The surface that this nanobody covers on its target, a thioredoxin-dependent peroxiredoxin from Bacteroidota, spans helices, strands and the loops between them. It combines a glutamate-rich helix, a patch containing exposed leucines, and a stretch of polar and acidic loop and strand residues.

Target sequence: MKTIQITLFALSFCLTGLGLQAQNMTSGMKDTEHNMAVAPALPQDISPLLTGEKVPVIQLPDAGGKMQDVNALISSGPIVLVFYRGGWCPYCTRQLSGLQEAMEPLEKMGYRLLAISTDSPGKLSETLGKQSLEYTLLSDADLKVARAFGIAFQAPEGYHGFLPESSGGKNTGLLLPVPSVFILDREGVIRFEHINPDFRQRISPGLLIAVAGAIAKEDAM

Starting nanobody (VHH, 122 residues): QLQLVESGGGLVQPGGSLRLSCAASGFDIFWSSMAWVRQPHGKGLEYIATIIQVSGITWYSDSVKGRFTISRDNAKNTLYLQMNSLKPEDTAMYYCAKTIKTGPGSPKISYKGQGTQVTVSS

Predicted complex (target, then binder):
């Protein structure tokens, strides 16, 4: 009566414990601290996220002041994500009006449209009314999201007089985003970007619709 | 398929209240701009209340402002219109609508329900 015990040495696959500890210690500082580095002085010196990268945490208040979790919203459909400077910028307000006209074609392709700026929620509400917009505007008034995208730069001195008021006092770093358009898939991966350091240049609604359509066609194949 | 089903209409005395409901299916009202529009007999459509996607910011026509309230329950995918201090001139067919704005002016209706009748009479 001797029970022969076969000891399985499956302990050689205890990789999860070491991996979890190392990940927790090393990854805890990367995404936030890396992207919180001092913003460049010039818009052409930005280092944006690239196509194929996954977007960071995007939690921002809407025009009604309600916090929105964009990462959770992405699962409902692909996103056209627009960064603009603010409702005080005439190139921005022209772009925003053109995007409103693009809403129906984009929606028919399954896209949701979100636009982010340095404006406070109250200023976003003014922009919605003045420009007759019905898509979603989000407030990145402290530019944490723009910095995480790598598109924030130091505002020229001529902007310093009004950025504190337009941001509801939150733009203490006196930063601006380079105007940008990203197309995100449902996993939050960047599929397309249009980023121009010349703040007067914006992707046309027609070009945006064409690119969004091409991406949707590829994904259906 | 998109479907909007209005309910809660009926006959009510002047000064009374009524709550309309609109059950939506085939799309998510959270991601949609929605409206209540009404049509008095023999007249055109009047936009009376809107609620925009996500934030839920509302607008009311001057004819109903302060008396009517648009709201939504996103979990039930249902739009509401609370109507208080009803007047005979509020008598109309009431429609729930999914809207989209493509330029200046009134939003375009992309889909409208079959309506529910509200009659305000002594």
């Amino acid at each position: 009566m001797k029970t022969i015990q076969i000891t399985l040495f499956a302990l050689s696959f205890c990789l999860t414990g070491l991996g979890l500890q190392a990940q927790n210690m090393t990854s805890g500082m990367k995404d936030t601290e890396h992207n919180m580095a001092v913003a460049p002085a010039l818009p052409q010196d930005i280092s944006p996220l690239l196509t194929g990268e996954k977007v960071p945490v995007i939690q921002l208040p809407d025009a009604g002041g309600k916090m929105q979790d964009v990462n959770a919203l992405i699962s409902s459909g692909p996103i056209v994500l627009v960064f603009y400077r603010g409702g005080w910028c005439p190139y921005c307000t022209r772009q925003l009006s053109g995007l409103q006209e693009a809403m129906e074609p984009l929606e028919k392709m399954g896209y949701r449209l979100l636009a982010i700026s340095t404006d406070s929620p109250g200023k976003l509400s003014e922009t919605l009314g003045k420009q007759s917009l019905e898509y979603t505007l989000l407030s990145d008034a402290d530019l944490k999201v723009a910095r995480a995208f790598g598109i924030a730069f130091q505002a020229p001195e001529g902007y310093h007089g009004f950025l504190p008021e337009s941001s509801g006092g939150k733009n203490t770093g006196l930063l601006l985003p380079v105007p940008s358009v990203f197309i995100l898939d449902r996993e939050g991966v960047i599929r397309f970007e249009h980023i121009n350091p010349d703040f007067r240049q914006r992707i046309s609604p027609g070009l945006l619709i064409a690119v969004a359509g091409a991406i949707a066609k590829e994904d259906a194949m | 398929q998109l479907q909007l089903v209005e309910s809660g209409g009926g006959l009510v005395q002047p000064g009374g209240s009524l709550r309309l409901s609109c059950a939506a299916s085939g799309f998510d009202i959270f991601w949609s701009s929605m409206a209540w529009v009404r049509q008095p007999h023999g007249k055109g459509l009047e936009y009376i209340a809107t609620i925009i996607q996500v934030s839920g910011i509302t607008w009311y026509s001057d004819s109903v402002k302060g008396r009517f309230t648009i709201s939504r329950d996103n979990a039930k995918n249902t739009l509401y219109l609370q109507m208080n201090s009803l007047k005979p001139e509020d008598t109309a067919m009431y429609y729930c609508a999914k809207t989209i704005k493509t330029g200046p002016g009134s939003p375009k209706i992309s889909y409208k329900g079959q309506g529910t009748q509200v009659t305000v009479s002594s």

Numbering is sequential along each chain rather than by an antibody scheme. All structures and binding effects described here are computed estimates that await experimental confirmation.

In the starting design, binder F30 and W31 cover target L73, while binder Q53, V54, S55 and I57 lie along the region around target T136 and D62. Binder S33, I52 and K101 gather around target E134, and binder K98, I100 and K108 face the acidic helix. Each candidate is made from, and compared with, the current lead, meaning the best design up to that point.

## Candidate 1: S33L and K98H

Swapping in S33L and K98H likely makes the nanobody a far looser binder than the starting design. Before the swaps, binder S33 rests against target loop residue E134, and binder K98 forms a salt bridge with target helix residue E107. The variant has no reliable pose, so any explanation is an inference. Leucine brings nonpolar bulk to a carboxylate, and the shorter, mostly neutral histidine is a poor partner for glutamate. The starting design remains the lead.

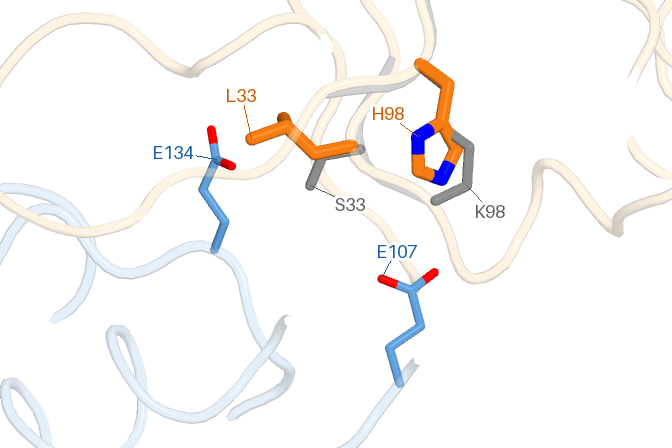
Binder swaps S33L and K98H are laid onto the earlier pose near target E107 and E134, with old side chains in gray, new ones in orange and target residues in blue. Here and below, any dashes link polar atoms that lie close in one sampled model; some don't hold up in repeat predictions, and the text doesn't count them.

## Candidate 2: I52L and S106K

The double swap I52L and S106K is predicted to strengthen binding to the target. Binder L52 lies against target E134, as isoleucine did, and binder position 106 has no lasting target contact as either serine or lysine. These contacts do not explain the gain. Leucine's different branching may fit better, or the added positive charge may suit the acidic surface from a distance. Both swaps are carried forward in the new lead.

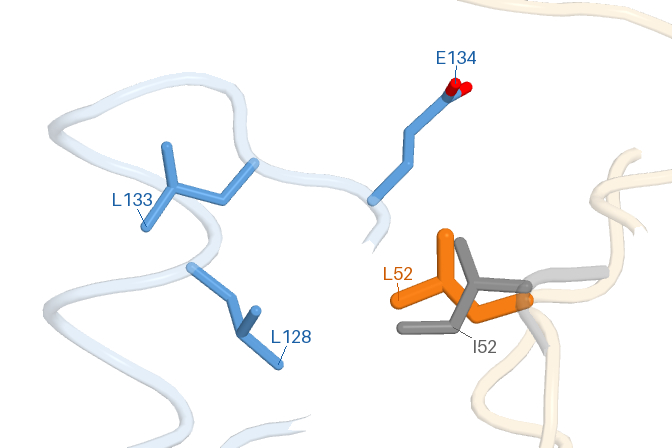
Binder swap I52L is shown with target L128, L133 and E134.

## Candidate 3: I57W and K101L

Following I57W and K101L, predicted affinity falls sharply relative to the current lead. In the lead, binder I57 sits on target loop residues A63 and G64. Binder K101 makes backbone hydrogen bonds to target Q100 and E134 and lies against target S132 and E134. The variant cannot be placed with confidence. Tryptophan may be too large for the loop, and leucine may suit the polar, acidic surroundings less well than lysine. Neither swap is kept.

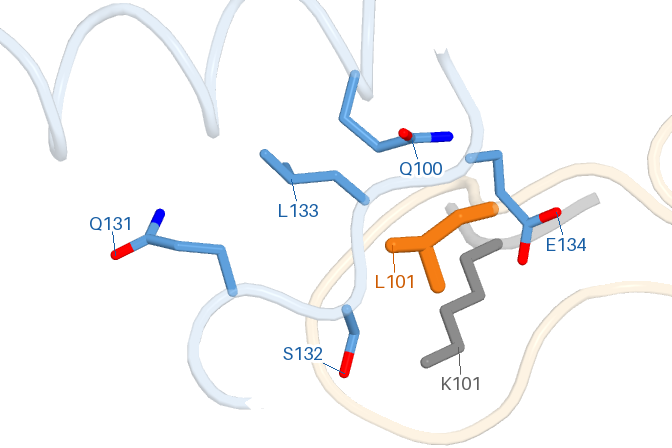
Binder swap K101L is shown with target Q100, S132 and E134.

## Candidate 4: W31D and T102I

The variant with W31D and T102I is modelled as a severely compromised binder. The lead's W31 spreads across target L73, R112 and L114, whereas its T102 only grazes target E101. No dependable complex emerges after the swaps. Replacing a broad aromatic ring with a small carboxylate plausibly removes hydrophobic packing, although isoleucine beside the acidic helix could also contribute. The lead is unchanged.

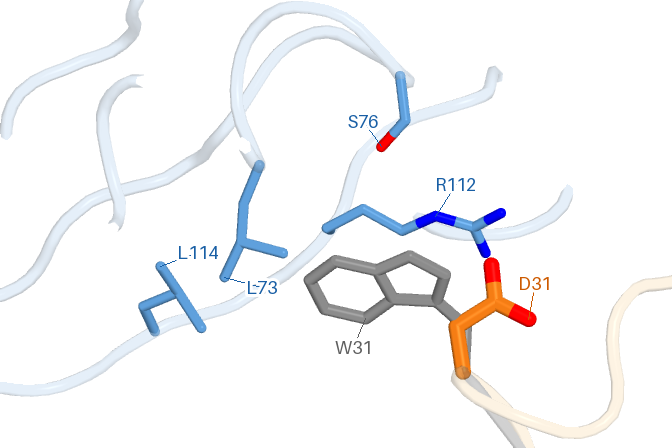
Binder swap W31D is laid onto the earlier pose beside target L73, S76, R112 and L114.

## Candidate 5: S55Y and K108N

Together, S55Y and K108N likely make binding much looser than in the current lead. There, binder S55 sits against target strand residue D62, and binder K108 makes only marginal contact with target E104. The variant's contacts are uncertain. Tyrosine may crowd a space that suits serine, while asparagine gives up a positive charge near the acidic helix. Both swaps are dropped.

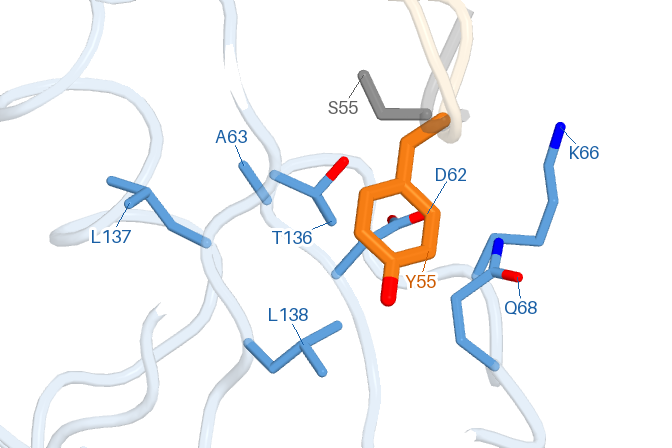
Binder swap S55Y is laid onto the earlier pose near target D62, A63, Q68 and T136.

## Candidate 6: S33H and I57E

The paired swaps S33H and I57E are expected to weaken binding greatly. In the current lead, binder S33 just brushes target E134, and binder I57 covers target A63 and G64. The variant finds no convincing binding mode. Histidine's ring may fit poorly against the loop, and glutamate replaces a nonpolar contact with a negative charge on an already acidic surface. The lead stands.

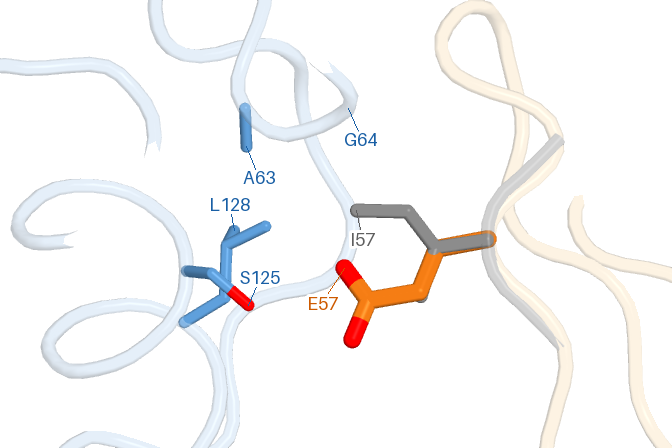
Binder swap I57E is laid onto the earlier pose near target A63, G64, S125 and L128.

## Candidate 7: V54Y and S55K

Computed affinity after V54Y and S55K drops far below that of the current lead. The lead's V54 nestles against target strand residues Q68 and T136, next to the contact between binder S55 and target D62. Lysine could in principle pair with that aspartate, but the variant has no trustworthy pose. Enlarging two adjacent side chains may prevent a close approach to the strands. Neither swap is retained.

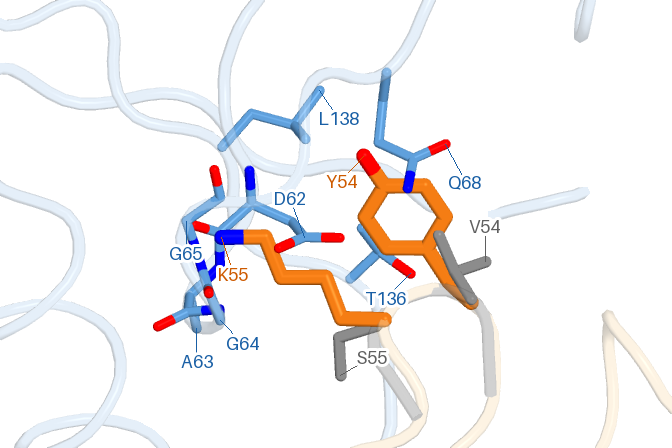
Binder swaps V54Y and S55K are laid onto the earlier pose near target D62, Q68 and T136.

## Candidate 8: F30Y and S55T

With F30Y and S55T, the nanobody is predicted to behave as a much poorer binder. In the lead, binder F30 contacts target helix residue L73, and binder S55 contacts target D62. Although both swaps are conservative, the variant's placement is unresolved. The added hydroxyl may be unwelcome beside leucine, or threonine's extra methyl may lack room, and the pairing cannot separate these possibilities. The current lead is kept.

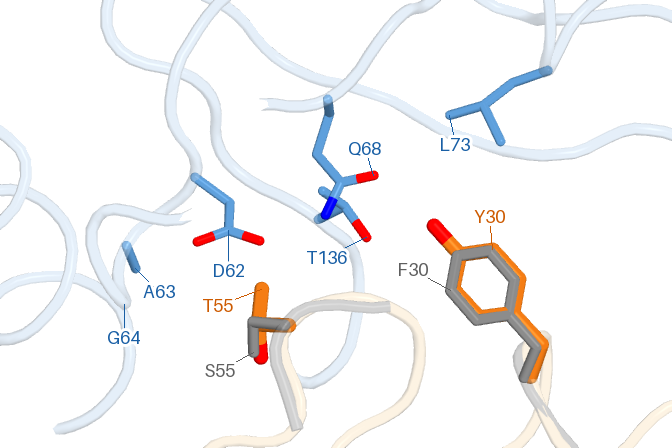
Binder swaps F30Y and S55T are laid onto the earlier pose near target D62, Q68 and L73.

## Candidate 9: S33N and T102S

Introducing S33N and T102S likely makes the nanobody a tighter binder than the current lead. Binder S33 only skimmed target E134, whereas N33 forms a hydrogen bond to that residue's backbone. At binder position 102, a glancing contact with target E101 gives way to a hydrogen bond with target E104. Asparagine's longer reach and serine's unbranched shape may position their polar groups better.

Elsewhere, binder Q53 loses its packing against target E134 and Y135, and binder K101 loses its backbone hydrogen bond to target E134. The new bonds appear to outweigh these losses, though neither swap can be credited alone. Both pass into the new lead.

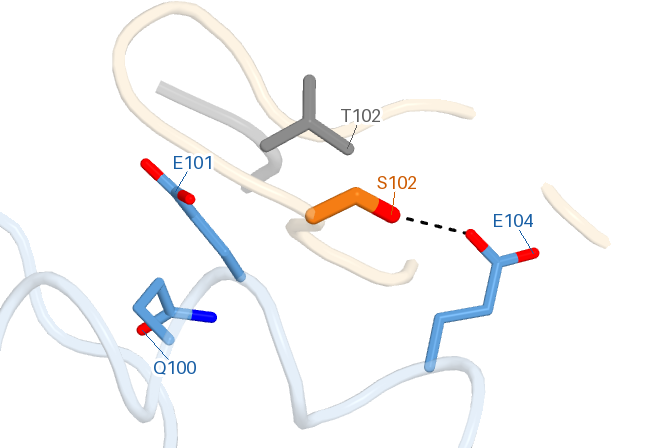
Binder swap T102S is shown with target Q100, E101 and E104.

## Candidate 10: N33L and V54Y

The combination of N33L and V54Y is computed to weaken binding markedly. Leucine's side chain cannot make the hydrogen bond from binder N33 to the backbone of target E134. Tyrosine may also overfill the site of binder V54 on target Q68 and T136. No reliable pose is available to test either idea, but both swaps have also appeared in unfavorable candidates with other partners. The lead is unchanged.

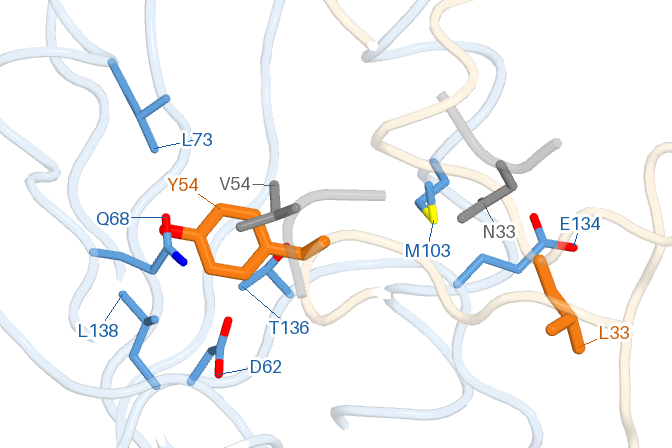
Binder swaps N33L and V54Y are shown with target Q68, E134 and T136.

## Candidate 11: V54L and K101L

With the current lead as reference, expected affinity decreases steeply after V54L and K101L. The lead's V54 touches target Q68 and T136. Its K101 lies along target Q100, S132 and E134, keeping a backbone hydrogen bond to the first of these. The variant has no well-defined interface. Even modest growth at binder position 54 may be costly, or the loss may come from removing a long, charged side chain from a polar site. Both swaps are set aside.

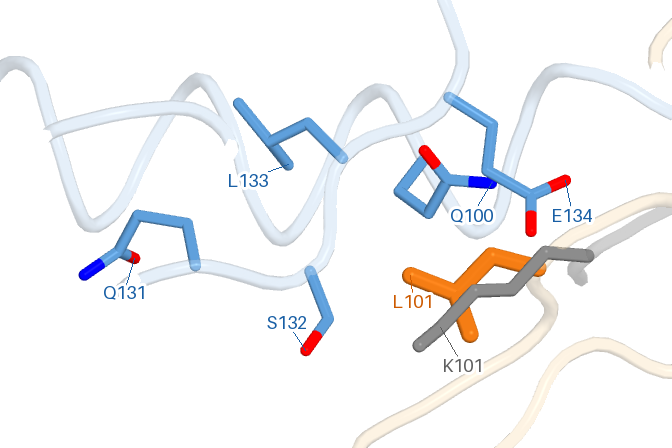
Binder swap K101L is shown beside target Q100 and Q131 through E134.

## Candidate 12: Q53V and K98R

The variant carrying Q53V and K98R is modelled as a greatly impaired binder. In the lead, binder Q53 hydrogen-bonds to target T136, and binder K98 pairs with target E107. How the variant would sit is unclear. Valine lacks glutamine's amide, and arginine, although still positive, presents its charge in a different geometry. Either could account for the decline, and the lead stays in place.

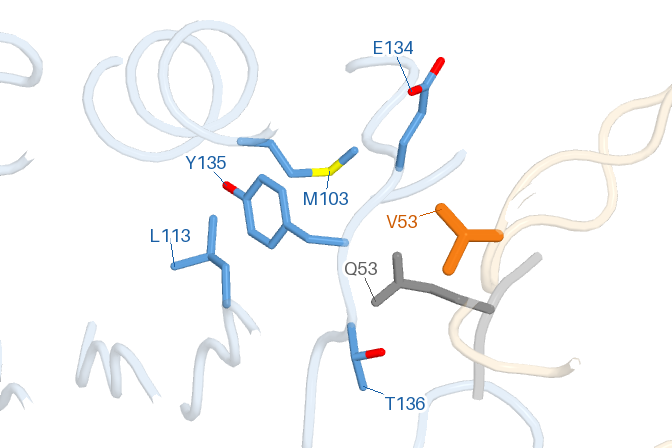
Binder swap Q53V is shown with target E134, Y135 and T136.

## Candidate 13: W31Y and K98E

The swaps W31Y and K98E likely leave the nanobody far more loosely bound than the current lead. In that lead, binder W31 hydrogen-bonds to target S76 as well as covering target L73, R112 and L114. The variant yields no credible complex. Tyrosine may not reproduce the indole's breadth and bonding, and glutamate at binder position 98 would turn the salt bridge with target E107 into a repulsion. Neither swap is adopted.

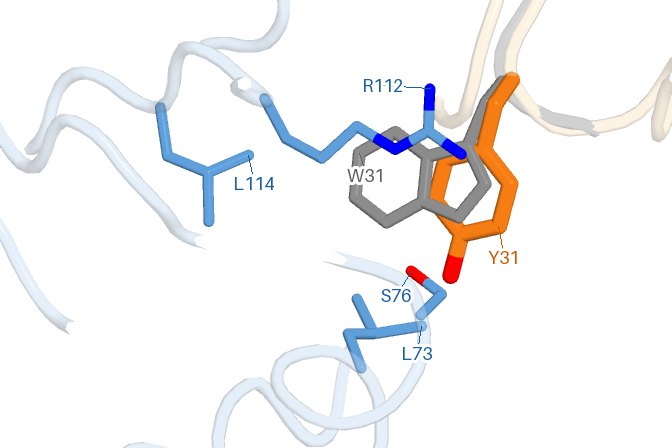
Binder swap W31Y is laid onto the earlier pose beside target L73, S76, R112 and L114.

## Candidate 14: T99N and S102Y

The loop swaps T99N and S102Y are predicted to weaken binding substantially. Binder position 99 has no persistent target contact before or after. Binder S102 hydrogen-bonds to target E104, whereas Y102 merely grazes target S132 in a shifted pose. Also lost are the contacts of binder L52 with target E134, binder K98 with target E107, and binder I100 with target E104. The bulky ring may push the loop off the helix, although N99 could also alter the loop's shape. The lead is retained.

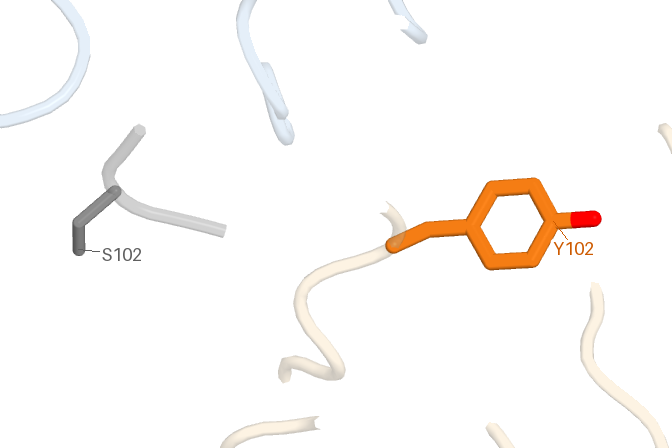
Binder swap S102Y is shown with the earlier binder laid onto the variant's pose.

## Final design and target preferences

The best design is candidate 9, which carries S33N, I52L, T102S and S106K. Its interface is modelled with confidence, and it is predicted to bind far better than the starting nanobody.

Final sequence: QLQLVESGGGLVQPGGSLRLSCAASGFDIFWSNMAWVRQPHGKGLEYIATILQVSGITWYSDSVKGRFTISRDNAKNTLYLQMNSLKPEDTAMYYCAKTIKSGPGKPKISYKGQGTQVTVSS

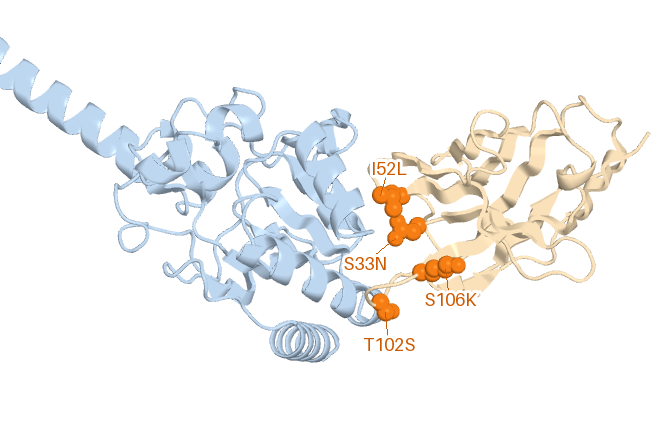
The whole final complex is shown with the target in pale blue, the binder in pale orange and side chains that differ from the start as orange spheres.

Because every swap has a partner, preferences at single positions remain inferences. The predictions favor aromatic F30 and W31 in the binder over the patch around target L73. Along the acidic helix, they favor lysines at binder positions 98 and 108 for salt bridges, nonpolar I100 for packing, and a small hydroxyl side chain at position 102. Around target E134, the preferred binder has a hydrogen-bonding amide at 33, leucine at 52 and lysine at 101. Across the strands and adjoining loop, it keeps Q53 bonded to target T136, along with compact V54, small S55 and aliphatic I57.

The predictions disfavor designs that add bulk at binder positions 54, 55, 57 or 102, place leucine or histidine at 33, or replace W31, K98 or K101. They also argue against new negative charges facing this acidic surface.